# Reading a minibinder interface on a Campylobacter DUF302 protein

The starting design is a 71-residue, three-helix minibinder that lays its first helix against a DUF302 domain-containing protein from Campylobacter jejuni.

Target sequence: MKKILVLLFMCFSSLFANDDFIYEKSKYNFNELIKRVEQELKDRNLTIFAKFNHYQNALDVNLTLKSNTVIVFGNPIVGTYLMQENPMIGIELPLKILIWQDQNNETFIGYVSLKSKIQKYHIKNTVLVDKIDSLMKDIINISKK

Starting design: SSGDDEEDEELLRLAVQAAFLISINPDEEKADRDFMEIYRALRAQGGYRVARRARQQFEQMKREARARRRQ

Computed backbone of the complex, before any changes:
């Protein structure tokens, strides 16, 4: 009986332990990394659609938060290719990068991999999704250059 | 046959979509390496003609991206 409960719990935990969030520690501080990422996106001919400054949003309602910004970006042609396959993937787009500070004021950069969404949205063009993931990885790697 | 042609056109369409993303990278040496991965996979699945057509479109997209950067 006890062994059966442990097996069920481990299986249930495995179903919830999906780590598709990929991140790295930055050698640059928060403000410098923001500028470097924005320039890298522009150099790659990627459009920045929005930035969400969660620190400022928290401050506006008298709450505290360490620095936390989402950069929303993409290429509308590439996004259209994916949504032509399944319009529901539009909820995952545009692409997003998160830059944040932890409690020690160390800066991090990360993204949620679109590769985990291939099965969910029945995406046929897995090569395109793999190249998007490689692009995201290359972008966050500037944090170590 | 018409079934093979339809499969070849679908393979080409998917490859060209991925090639477009690769073609806008200003690092053209990396873009060429990334496209060669697609080219090899496409040749294995659809043969030389499909892979050659994808390469022709990739090279055109690189030229267009290069021209846009010079403006």
């Amino acid at each position: 009986m006890k062994k059966i409960l442990v097996l069920l719990f481990m299986c249930f935990s495995s179903l919830f332990a999906n780590d598709d969030f990929i991140y790295e520690k930055s050698k640059y501080n928060f403000n410098e990394l923001i500028k470097r990422v924005e320039q890298e996106l522009k150099d790659r001919n990627l459009t920045i659609f929005a930035k969400f400054n969660h620190y400022q949003n928290a401050l506006d309602v008298n709450l505290t938060l360490k620095s936390n910004t989402v950069i929303v970006f993409g290429n509308p042609i590439v996004g259209t290719y994916l949504m032509q396959e399944n319009p529901m993937i539009g909820i995952e787009l545009p692409l997003k990068i998160l830059i944040w500070q932890d409690q020690n004021n160390e800066t991090f950069i990360g993204y949620v991999s679109l590769k985990s969404k291939i099965q969910k949205y029945h995406i046929k063009n897995t090569v395109l999704v793999d190249k998007i993931d490689s692009l995201m990885k290359d972008i966050i790697n500037i944090s170590k250059k | 046959s018409s079934g093979d042609d339809e499969e070849d056109e679908e393979l080409l369409r998917l490859a060209v979509q991925a090639a477009f993303l690769i073609s806008i990278n200003p690092d053209e040496e990396k873009a060429d390496r990334d496209f060669m991965e697609i080219y090899r996979a496409l040749r294995a699945q659809g043969g030389y003609r499909v892979a050659r057509r994808a390469r022709q479109q990739f090279e055109q997209m690189k030229r267009e991206a290069r021209a846009r950067r010079r403006q």

Helix 1 meets a hydrophobic patch that includes target I77, V78, V127, L128 and I132. The following loop reaches target D43 and R44, while helix 2 forms salt bridges with target K131 and D138. All structures and outcomes here are model predictions, not experimental findings. Each variant mutates the running best binder, initially the starting design.

## Along helix 1

Q: Binder I24 only grazes target R44, N45, L46 and N75. What does I24M do?

A: It is superior by the score and becomes the running best. M24 settles against target N75, perhaps because a flexible, unbranched chain reaches where isoleucine cannot.

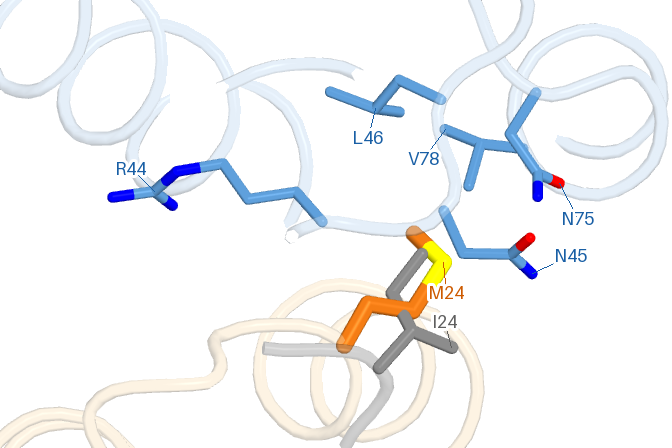
I24M near target R44, N45, L46 and N75, with the old side chain gray, the new one orange and target residues blue. In every panel, a dashed line is a polar contact in that particular model; the description keeps to bonds found in a majority of the models.

Q: Binder E10 forms a salt bridge with target K124, while Q17 touches target Y81 and hydrogen-bonds to N125. How does E10D+Q17V fare?

A: The pair is far inferior by the score, with no reliable placement on the target. Valine lacks glutamine's hydrogen-bonding amide and aspartate shortens the acid's reach, so either could be responsible.

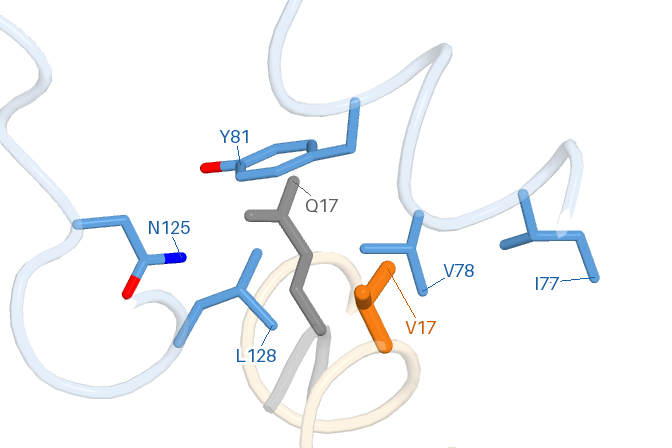
Q17V with target Y81, N125 and L128.

Q: Binder L21 nestles among target V78, L128, K131 and I132. What follows from L21S?

A: By the score, this variant is far inferior. Its binding mode is uncertain, and small, polar serine probably leaves a hydrophobic hollow unfilled.

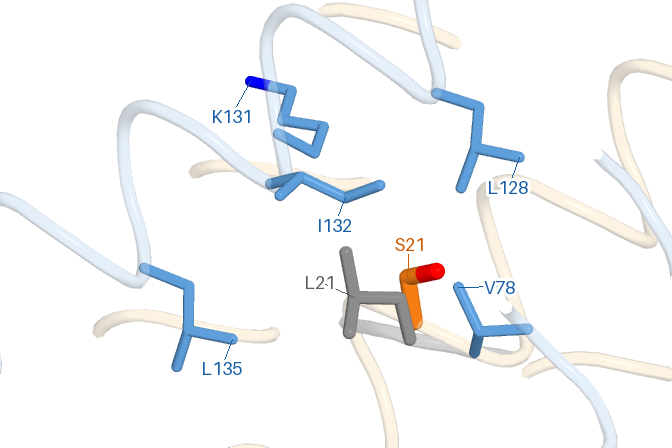
L21S, laid onto the earlier design's pose, among target V78, L128, K131 and I132.

## Around target K131 and V78

Q: Binder E37, on helix 2, pairs its charge with target K131. Does E37D change anything?

A: The two are about level, and E37 stays. D37 keeps the salt bridge, suggesting that either acid can reach the flexible lysine.

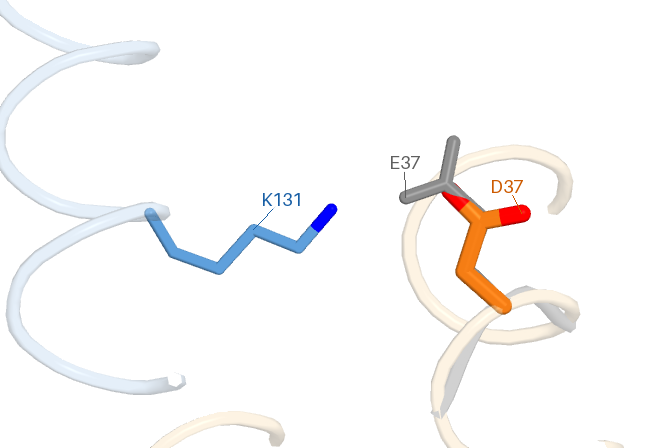
E37D beside target K131.

Q: Binder F20, on helix 1, rests against target I77 and V78. What about F20W?

A: Tryptophan proves far inferior by the score. No dependable complex emerges, possibly because the double ring is too bulky here.

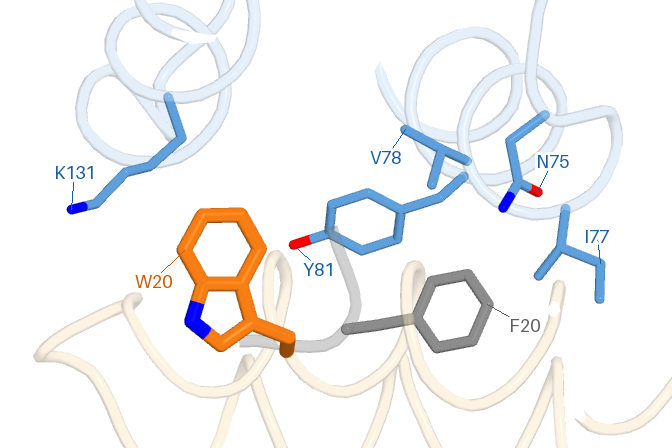
F20W with target N75, I77, V78 and Y81.

Q: In the running best, D34 on helix 2 forms a salt bridge with target K131, and R68 on helix 3 brushes target N45. Where does D34H+R68L land?

A: It is far inferior by the score, and its docking is unresolved. Losing an acid beside the lysine is a plausible cause, though the leucine may contribute.

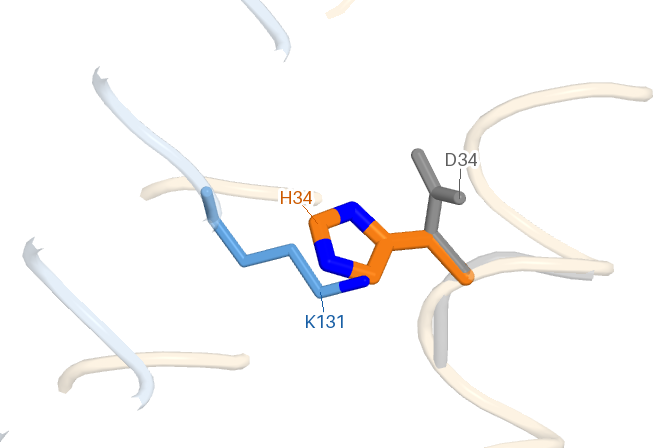
D34H, overlaid on the earlier design's pose, beside target K131.

Q: Return to binder L21, amid target V78, L128, K131 and I132. How does L21R compare?

A: The score rates it far inferior, and the binder cannot be placed with confidence. Arginine would presumably bury a positive charge among hydrocarbons, next to a target lysine.

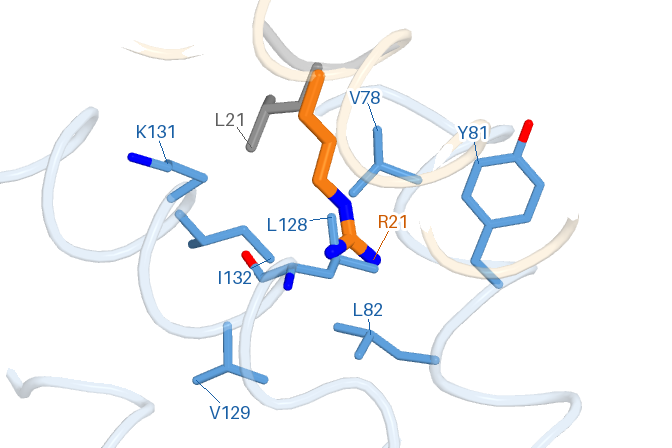
L21R, laid onto the earlier design's pose, with target V78, L128, K131 and I132.

## Target N125, the nearby patch and the rim

Q: On helix 1, L14 leans on target N125 and shares a backbone hydrogen bond with it, while I22 touches target K131. What does L14F+I22R bring?

A: This combination is far inferior by the score and yields no trustworthy pose. Arginine may repel target K131, or the ring may crowd N125, but the effects cannot be separated.

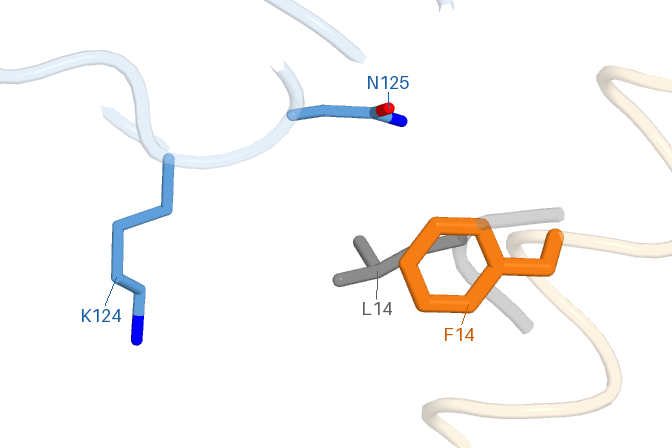
L14F beside target K124 and N125.

Q: With binder L14 against target N125, and F20 against target I77 and V78, what happens in L14M+F20K?

A: The result is inferior by the score. M14 keeps leucine's contacts, but K20 touches only target I77. Binder A18 loses target L128 and binder L21 loses target V78, while binder M24 gains target L46. Losing the ring is a likely cause, although neither mutation is tested alone.

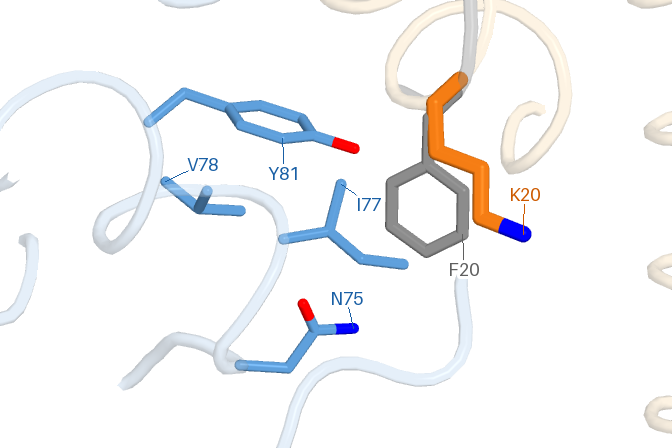
F20K with target N75, I77, V78 and Y81.

Q: Binder A18, midway along helix 1, faces target V127 and L128. How does A18L do?

A: Leucine is far inferior by the score, leaving the binder's position in doubt. The helix probably lies too close to the target to take extra bulk comfortably.

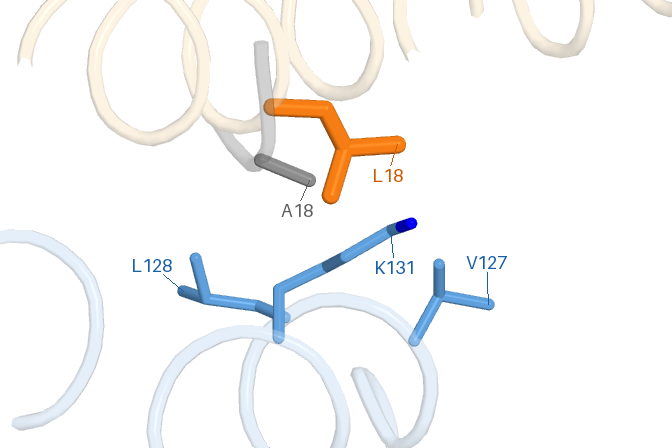
A18L with target V127, L128 and K131.

Q: Binder P26, in the loop, contacts target D43 and R44, and D34 pairs with target K131. What comes of P26V+D34N?

A: By the score it is far inferior, with no convincing arrangement of the chains. Valine may loosen the loop, and asparagine removes a charge; either or both could matter.

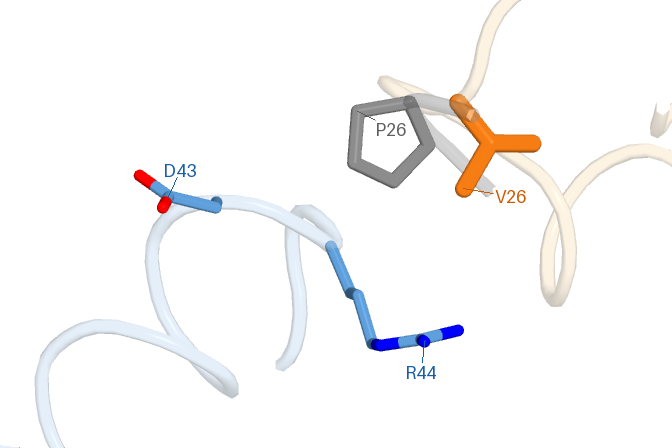
P26V beside target D43 and R44.

Q: Binder L14 meets target N125 through packing and a backbone hydrogen bond. What does L14I do?

A: The score is essentially unchanged, so L14 stays. I14 preserves both interactions, though binder A18 loses target L128 and binder L21 loses target V78. A backbone bond plausibly tolerates an exchange of similar side chains.

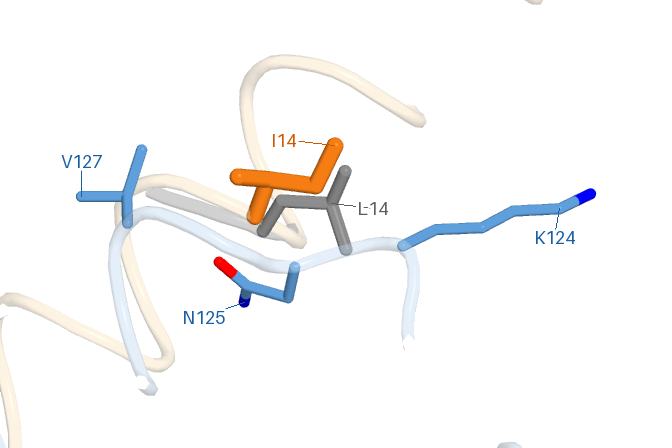
L14I with target K124, N125 and V127.

Q: Binder L14 adjoins target N125, while R68 only skims target N45. How does L14M+R68Q turn out?

A: It is superior by the score, and both mutations join I24M in the running best. M14 retains the packing and backbone bond, and Q68 now sits against target N45, although binder L21 loses target V78. A shorter, neutral amide may suit that asparagine, but neither mutation can take sole credit.

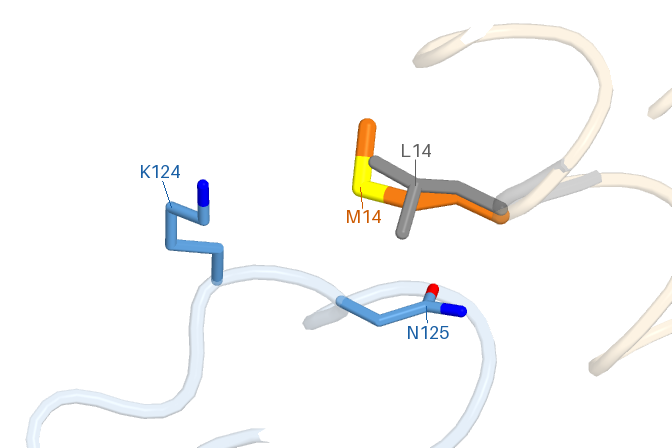
L14M beside target K124 and N125.

## The hydrophobic centre and the binder's loop

Q: Binder F20 now spans target N75, I77, V78 and Y81. What is the effect of F20I?

A: Isoleucine comes out far inferior by the score. It reaches only target Y81, binder L21 loses target L128, and binder Q68 trades packing for a hydrogen bond with target N45. A branched chain apparently cannot cover the surface that a flat phenyl ring does.

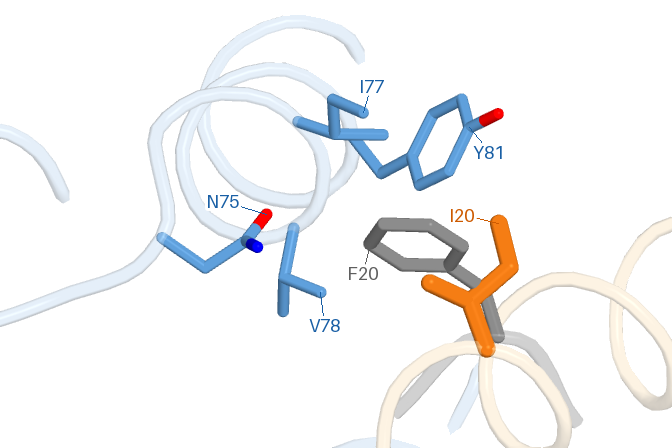
F20I with target N75, I77, V78 and Y81.

Q: Binder L21 currently touches target L128, K131 and I132. Where does L21V stand?

A: Superior by the score, it becomes the running best. V21 keeps target K131 and I132, gives up L128, and adds V78 and L135. Target L128 passes from binder A18 to Q17, and binder M24 gains target L46. A smaller side chain that is still hydrophobic may let the helix seat more snugly.

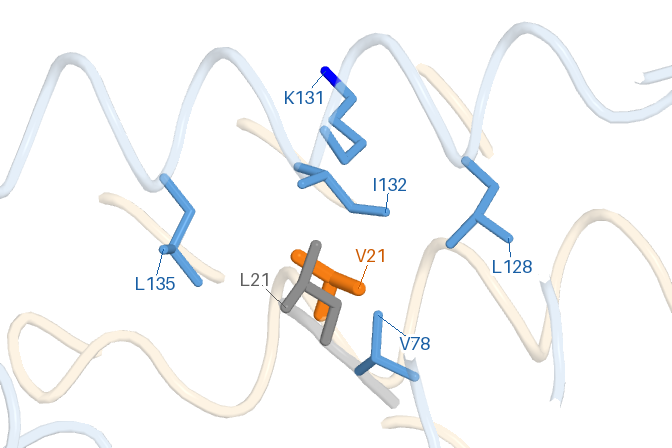
L21V among target V78, L128, K131, I132 and L135.

Q: Binder P26 now lies against target R44. What does P26H give?

A: The score places it far inferior. H26 still touches target R44, so the contacts do not explain the drop. Proline's rigidity may help shape the loop.

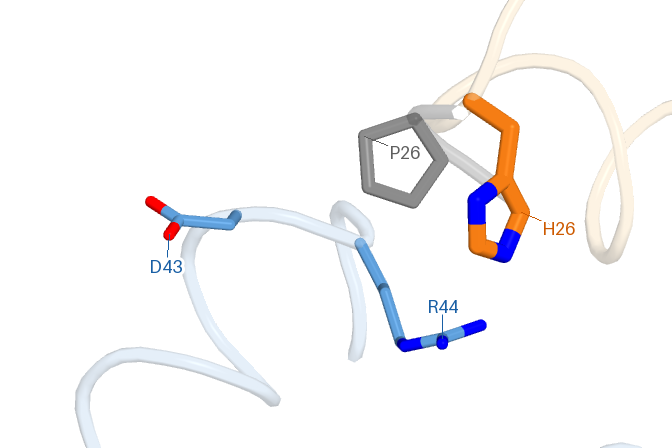
P26H beside target D43 and R44.

Q: With V21 in place, binder A18 contacts only target V127. How does A18L fare in this setting?

A: It is again far inferior by the score. L18 touches target V127 and L128, but binder V21 exchanges target L135 for L128, and binder I38 loses target V127. The added bulk seems to displace its neighbours.

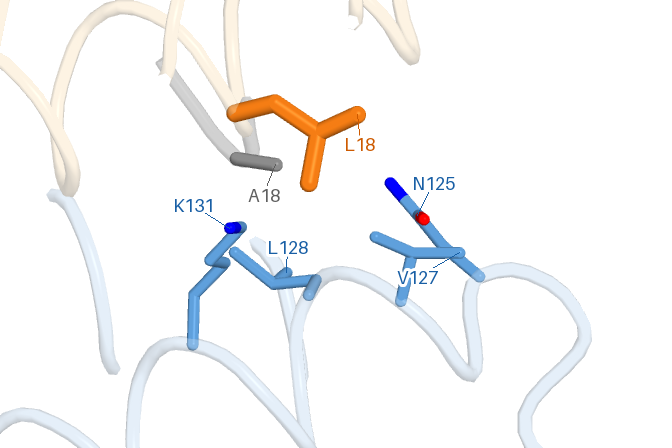
A18L with target N125, V127, L128 and K131.

## The whole interface

The overall best is I24M+L14M+R68Q+L21V. It is far superior to the start by the score, and its interface is predicted with confidence.

Final design: SSGDDEEDEELLRMAVQAAFVISMNPDEEKADRDFMEIYRALRAQGGYRVARRARQQFEQMKREARAQRRQ

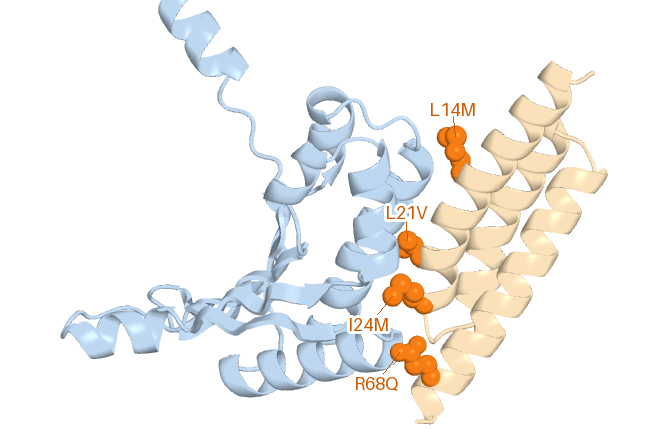
The final complex, with the target pale blue, the binder pale orange and side chains that differ from the start as orange spheres.

What does this target want from a binder? The predictions favor a closely fitted hydrophobic face on helix 1: small alanine at 18, phenylalanine at 20, compact valine at 21 and flexible methionine at 24. Position 14 appears to accept several aliphatic side chains beside target N125.

Around that face, the favored design keeps Q17 hydrogen-bonded to target N125, I22 against target K131, proline at 26 and an acid at 34, and it places Q68 against target N45. Of these, only position 26 is tested alone. Binder K30 and E37 pair with target D138 and K131 respectively, and either acid serves at 37.

The predictions argue against extra bulk at 18, replacing the phenyl ring at 20, polar or charged side chains at 21, and giving up the loop's proline.